A minibinder against an actinomycete hemerythrin-like protein

The target is a hemerythrin-like domain-containing protein from Actinomycetes, possibly one domain of it. Its site is a largely helical surface combining nonpolar and charged side chains.

Target sequence: MTNANEVAGRLFLEFKAVHDRIRSDIARCRRLAADAAAGADASALRAGVDQLRSNGLLFQLRVNCLQACGFVHMHHRGEDAMLFPSVRAAAPELSAVVDKLEADHRVVSDLLDEVESAATGVARDQKSRQRLADALESLSGHLLQHLSYEEKMLAPVINNWKRWPFYG

Starting binder, 64 residues in two helices: SEREKRRAARLFMRNFRLFFRVAAALDEVNDMEESDDVRRRRSRAHTILNTLMKTFMKLIKIIQ

Target V18, F71, M74 and M82 form a nonpolar patch, with further aromatic surface at target F166 and Y167 and charges at target E14, R21 and R28. Residues not marked as the target's belong to the binder. Each variant is made from, and compared with, the best design so far, called the template. Every structure, gain, loss and neutral effect described here is computed rather than measured.

With M53R, predicted binding is essentially unaffected. M53, in the second helix, lies against target G70 and M74. Arginine keeps only the glycine contact, its aliphatic stem perhaps standing in for methionine. The swap is not kept.

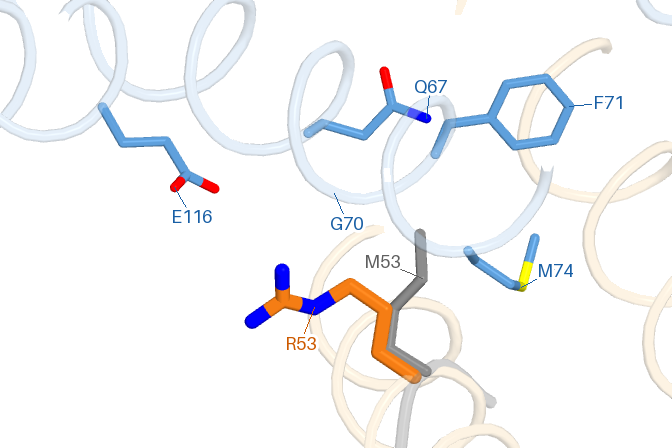
M53R near target G70, F71 and M74, with the old side chain gray, the new one orange and target residues blue. Dashes in these pictures mark polar contacts in a single prediction; the description keeps to bonds found in a majority of the models.

In the F19M+E34P variant, the modelled hold on the target is about the same, and the template stands. Methionine meets target F71 from the first helix as phenylalanine does, while loop position 34 makes no lasting contact with either side chain.

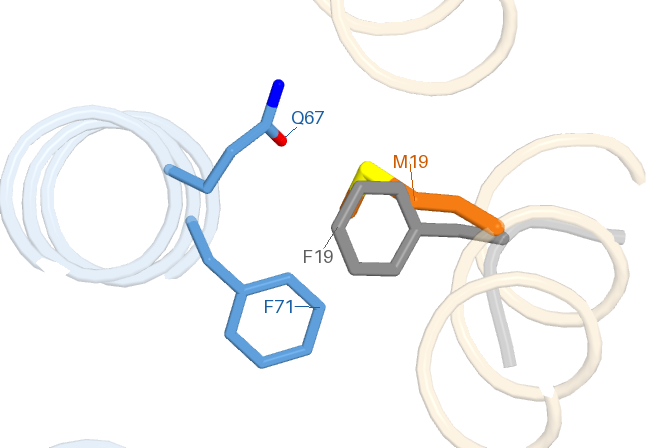
F19M beside target Q67 and F71.

Predicted binding after F16I improves, and this variant becomes the template. F16, in the first helix, presses against target V18, F71 and H75, whereas isoleucine only grazes target V18, F71 and M74. Contact with target G78 passes from F12 to I60. A smaller side chain may let the helices settle more comfortably.

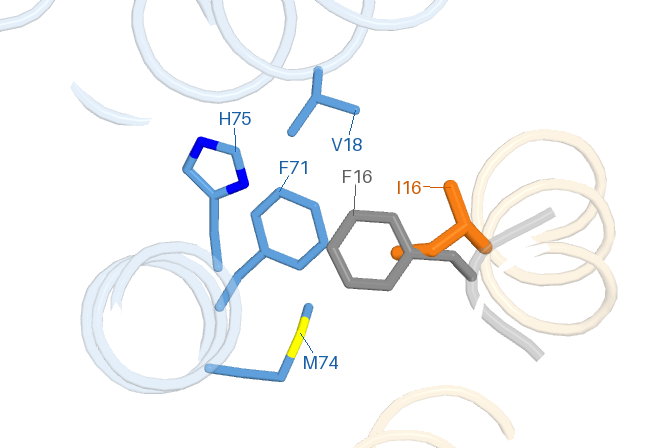
F16I among target V18, F71, M74 and H75.

With F20Y, computed binding suffers. This first-helix ring keeps target V18 and R21 but exchanges target A17 for F71. The added hydroxyl may be awkward to accommodate in a close, largely nonpolar space.

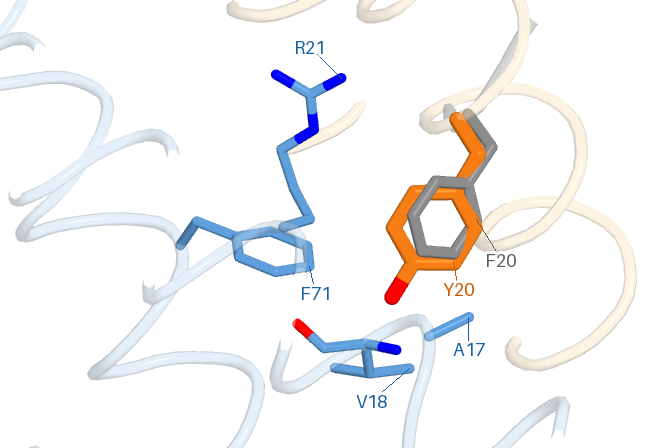
F20Y near target A17, V18, R21 and F71.

In the F19I variant, the predicted hold is much weaker. Phenylalanine rests on target F71, but the variant cannot be placed reliably, so its contacts are unknown. Since methionine appears tolerated here, isoleucine's shorter, branched shape is a likelier cause than lost aromaticity.

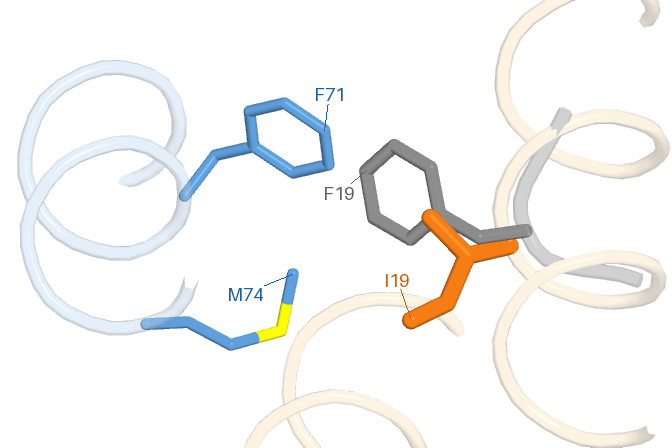
F19I beside target F71 and M74.

Modelled binding after A9Y+N30E deteriorates sharply, leaving no dependable bound arrangement. In the template's first helix, A9 sits against target F166 and N30 brushes target R28. Tyrosine may overcrowd a space suited to alanine, though the two swaps cannot be judged separately.

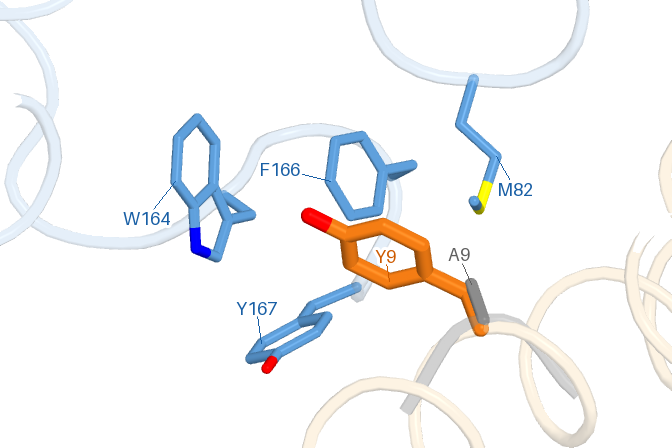
A9Y, laid onto the template's pose, near target M82, W164, F166 and Y167.

With F12V, predicted binding suffers greatly. F12 reaches from the first helix to both target M74 and M82, while valine reaches only the latter, and I60 loses target G78. A new backbone hydrogen bond between A23 and target R21 apparently cannot make up for a ring that spans two methionines.

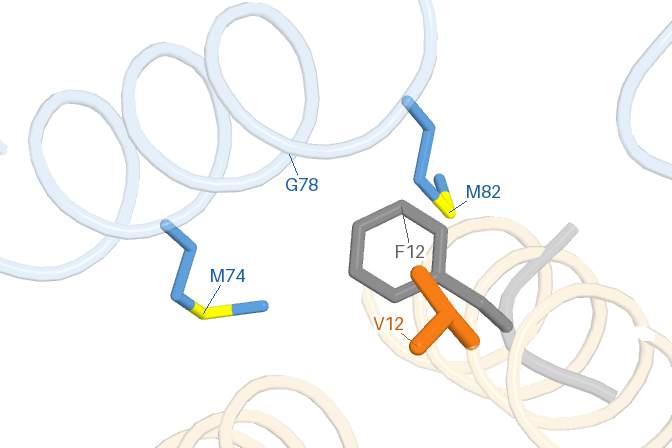
F12V near target M74, G78 and M82.

In the A23W+F56V variant, the computed hold is far weaker. A23, in the first helix, only skims target R21. Tryptophan gains a backbone hydrogen bond to it and spreads over target D25, A68 and F71, while position 56 in the second helix retains target M74. However, F12 shifts from target M74 to G78, which I60 loses. Added bulk at 23, lost bulk at 56, or both may unsettle the fit despite the new contacts.

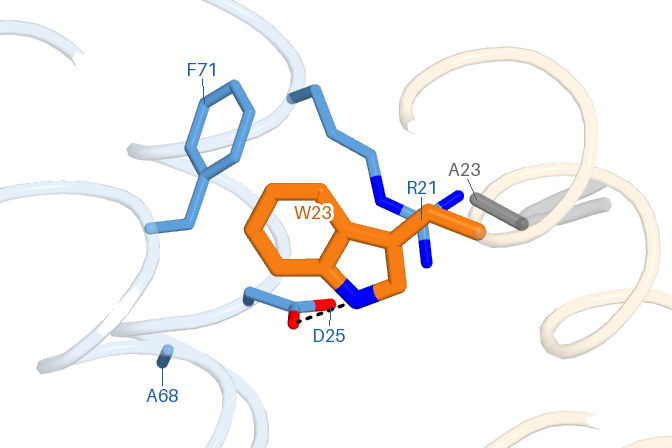
A23W among target R21, D25, A68 and F71.

Expected binding after H46K deteriorates markedly. H46, in the second helix, lies against target V63 and Q67 and hydrogen-bonds to the glutamine. Lysine makes only glancing contact with target F59, V63 and Q67, and I60 loses target G78. The compact ring probably combines packing and polar pairing in a way a flexible chain cannot.

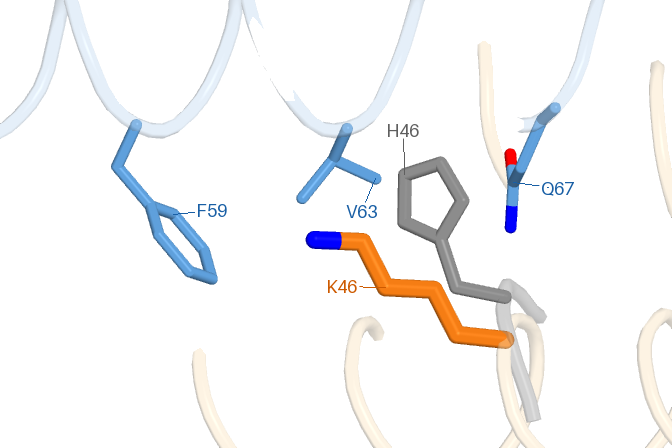
H46K near target F59, V63 and Q67.

With M13I, modelled binding suffers severely. Both side chains reach from the first helix to target W164, F166 and Y167, so the contacts do not explain the loss. Flexible methionine may simply conform better to this aromatic cluster.

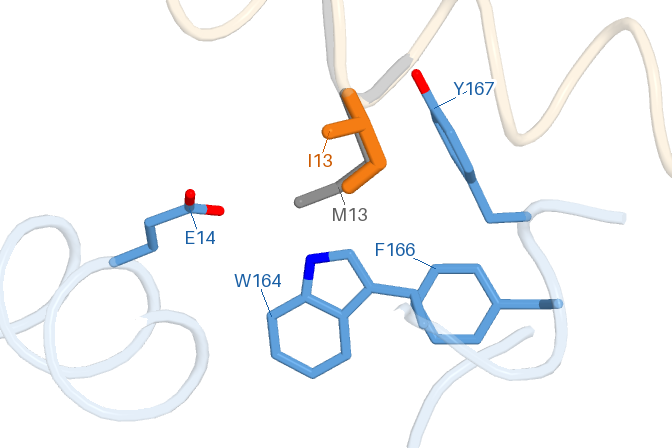
M13I beside target E14, W164, F166 and Y167.

In the M53I variant, the predicted hold is stronger, and the swap joins the template. Isoleucine keeps target G70 and F71 but gives up target M74, which I60 picks up. R10 loses its hydrogen bond to the backbone of target Y167, and R17 its salt bridge to target E14. A compact nonpolar group over the glycine may outweigh these losses.

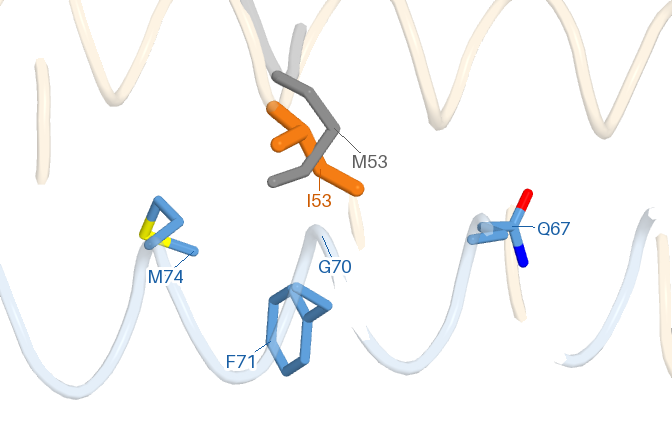
M53I near target Q67, G70, F71 and M74.

Computed binding after M32K remains comparable, and the swap is left out. Neither residue at this loop position engages the target steadily, and H46 loses its packing against target Q67 without evident cost.

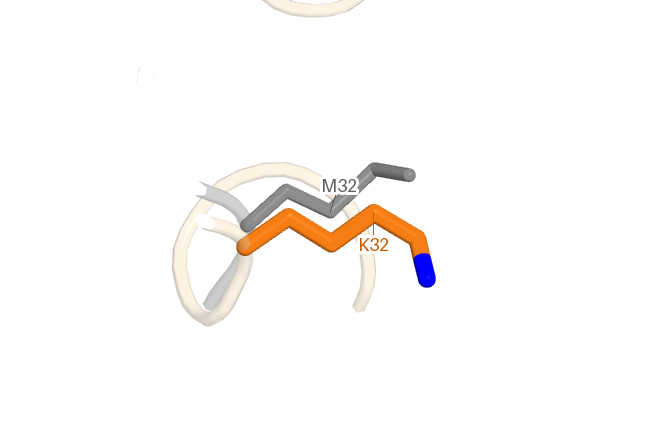
M32K, with no target residue close enough to draw.

With F19Y, predicted binding improves, giving a new template. Tyrosine preserves the contact with target F71 and adds target R21, although H46 no longer packs against target Q67. A ring with a polar tip plausibly suits this boundary between aromatic and charged surface.

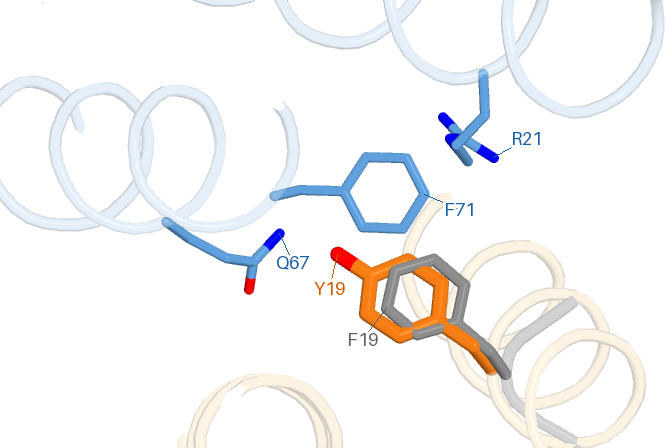
F19Y beside target R21, Q67 and F71.

In the D27P+H46R variant, the modelled hold is much weaker. Proline removes the salt bridge from D27 to target R21 and may distort the first helix. Y19 and A23 also lose that arginine, and N30 loses its hydrogen bond to target R28. R46 keeps target V63 but hydrogen-bonds to target Q60 instead of Q67. Either swap could be responsible.

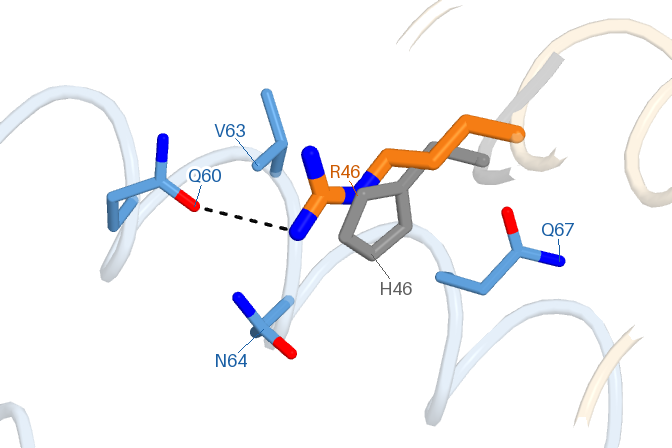
H46R near target Q60, V63, N64 and Q67.

Predicted binding after E34D remains comparable, so the template stays. The loop glutamate just brushes target Q60, and the shorter aspartate makes no persistent contact, suggesting that this touch matters little.

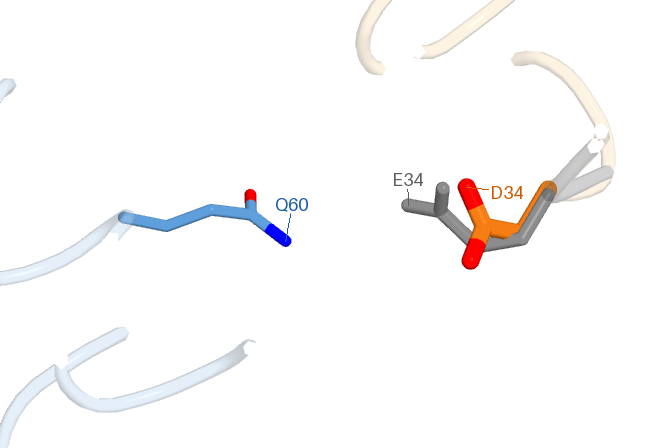
E34D beside target Q60.

With D27K+Q64R, computed binding suffers heavily. The terminal residue meets target A81 either way, but lysine forfeits the salt bridge to target R21. Y19 loses the same arginine, N30 its hydrogen bond to target R28, and I60 its contact with target M74. Charge reversal near two arginines is the likelier cause, though it is not tested alone.

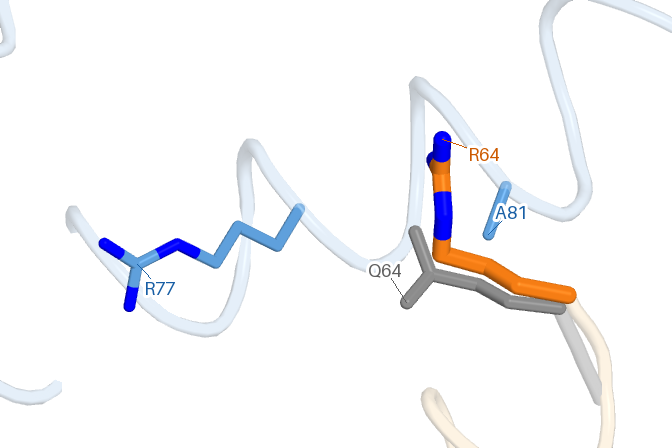
Q64R near target R77 and A81.

In the R10V variant, the expected hold is practically unchanged, and the swap is not carried forward. Both residues lean on target Y167 from the first helix, so the charge seems dispensable in this template.

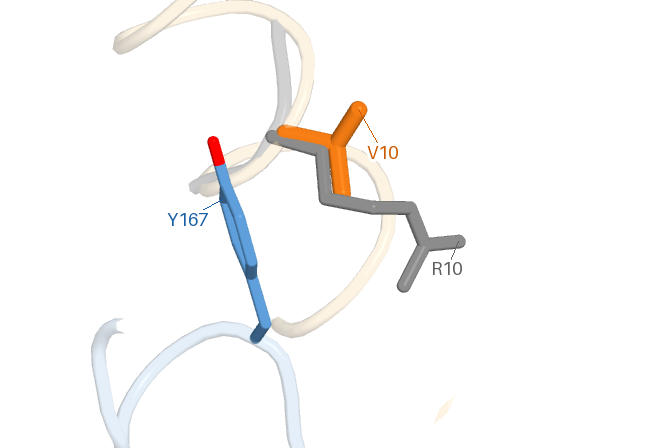
R10V beside target Y167.

Modelled binding after D27N deteriorates. Asparagine replaces the salt bridge with faint contacts to target R21 and R28. Again Y19 loses target R21, N30 its hydrogen bond to target R28, and I60 its contact with target M74. Because size hardly changes, this swap points to the value of the negative charge itself.

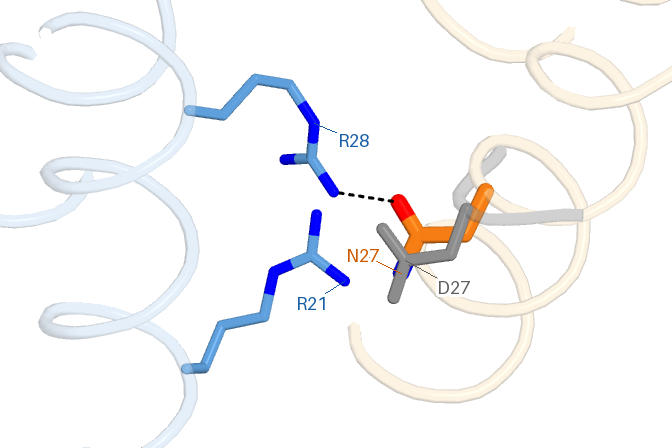
D27N near target R21 and R28.

With F20L+F56M, predicted binding improves, and both swaps enter the template. Leucine retains target A17, V18 and R21, and methionine retains target M74. M13 gains contact with target E14, and R17 a hydrogen bond to target Y167. Slimmer nonpolar side chains may allow closer seating, but neither swap can be credited alone.

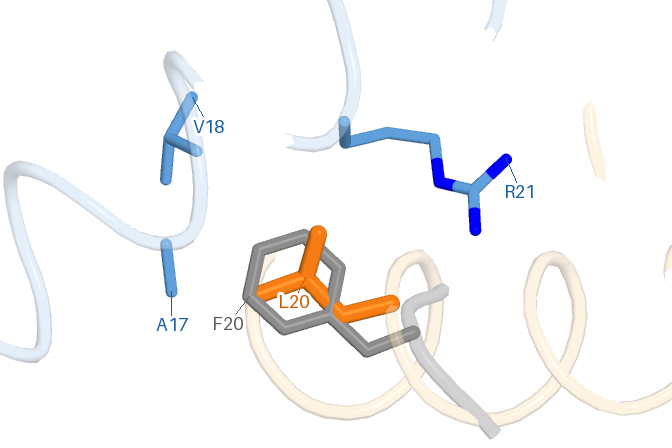
F20L among target A17, V18 and R21.

The best design overall carries F16I+F19Y+F20L+M53I+F56M. It is predicted to bind far better than the start, with a confidently modelled interface.

Final sequence: SEREKRRAARLFMRNIRLYLRVAAALDEVNDMEESDDVRRRRSRAHTILNTLIKTMMKLIKIIQ

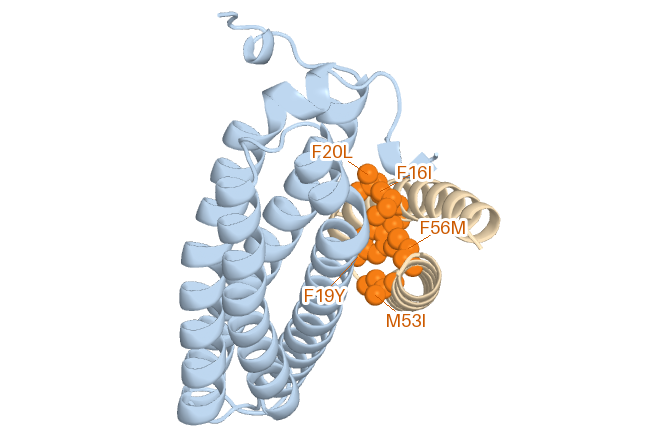
The final complex, with the target pale blue, the binder pale orange and side chains that differ from the start as orange spheres.

The predictions favor a nonpolar face whose side chains are sized to each position. On the first helix, they favor F12 across target M74 and M82, methionine at 13 against the aromatic cluster of target W164, F166 and Y167, and tyrosine at 19 between target F71 and R21. Isoleucine is preferred to phenylalanine at 16 and, on the second helix, to methionine at 53. Leucine at 20 and methionine at 56 are favored as a pair. Around this core, the preferred polar partners are aspartate at 27 for target R21 and histidine at 46 for target Q67.

Positions 10, 32 and 34 appear tolerant of the swaps tried. The predictions argue against valine at 12, isoleucine at 13 or 19, tyrosine at 20, lysine at 46 and loss of the negative charge at 27. Less certainly, since the evidence comes from paired swaps, they also discourage large aromatics in place of the alanines at 9 and 23.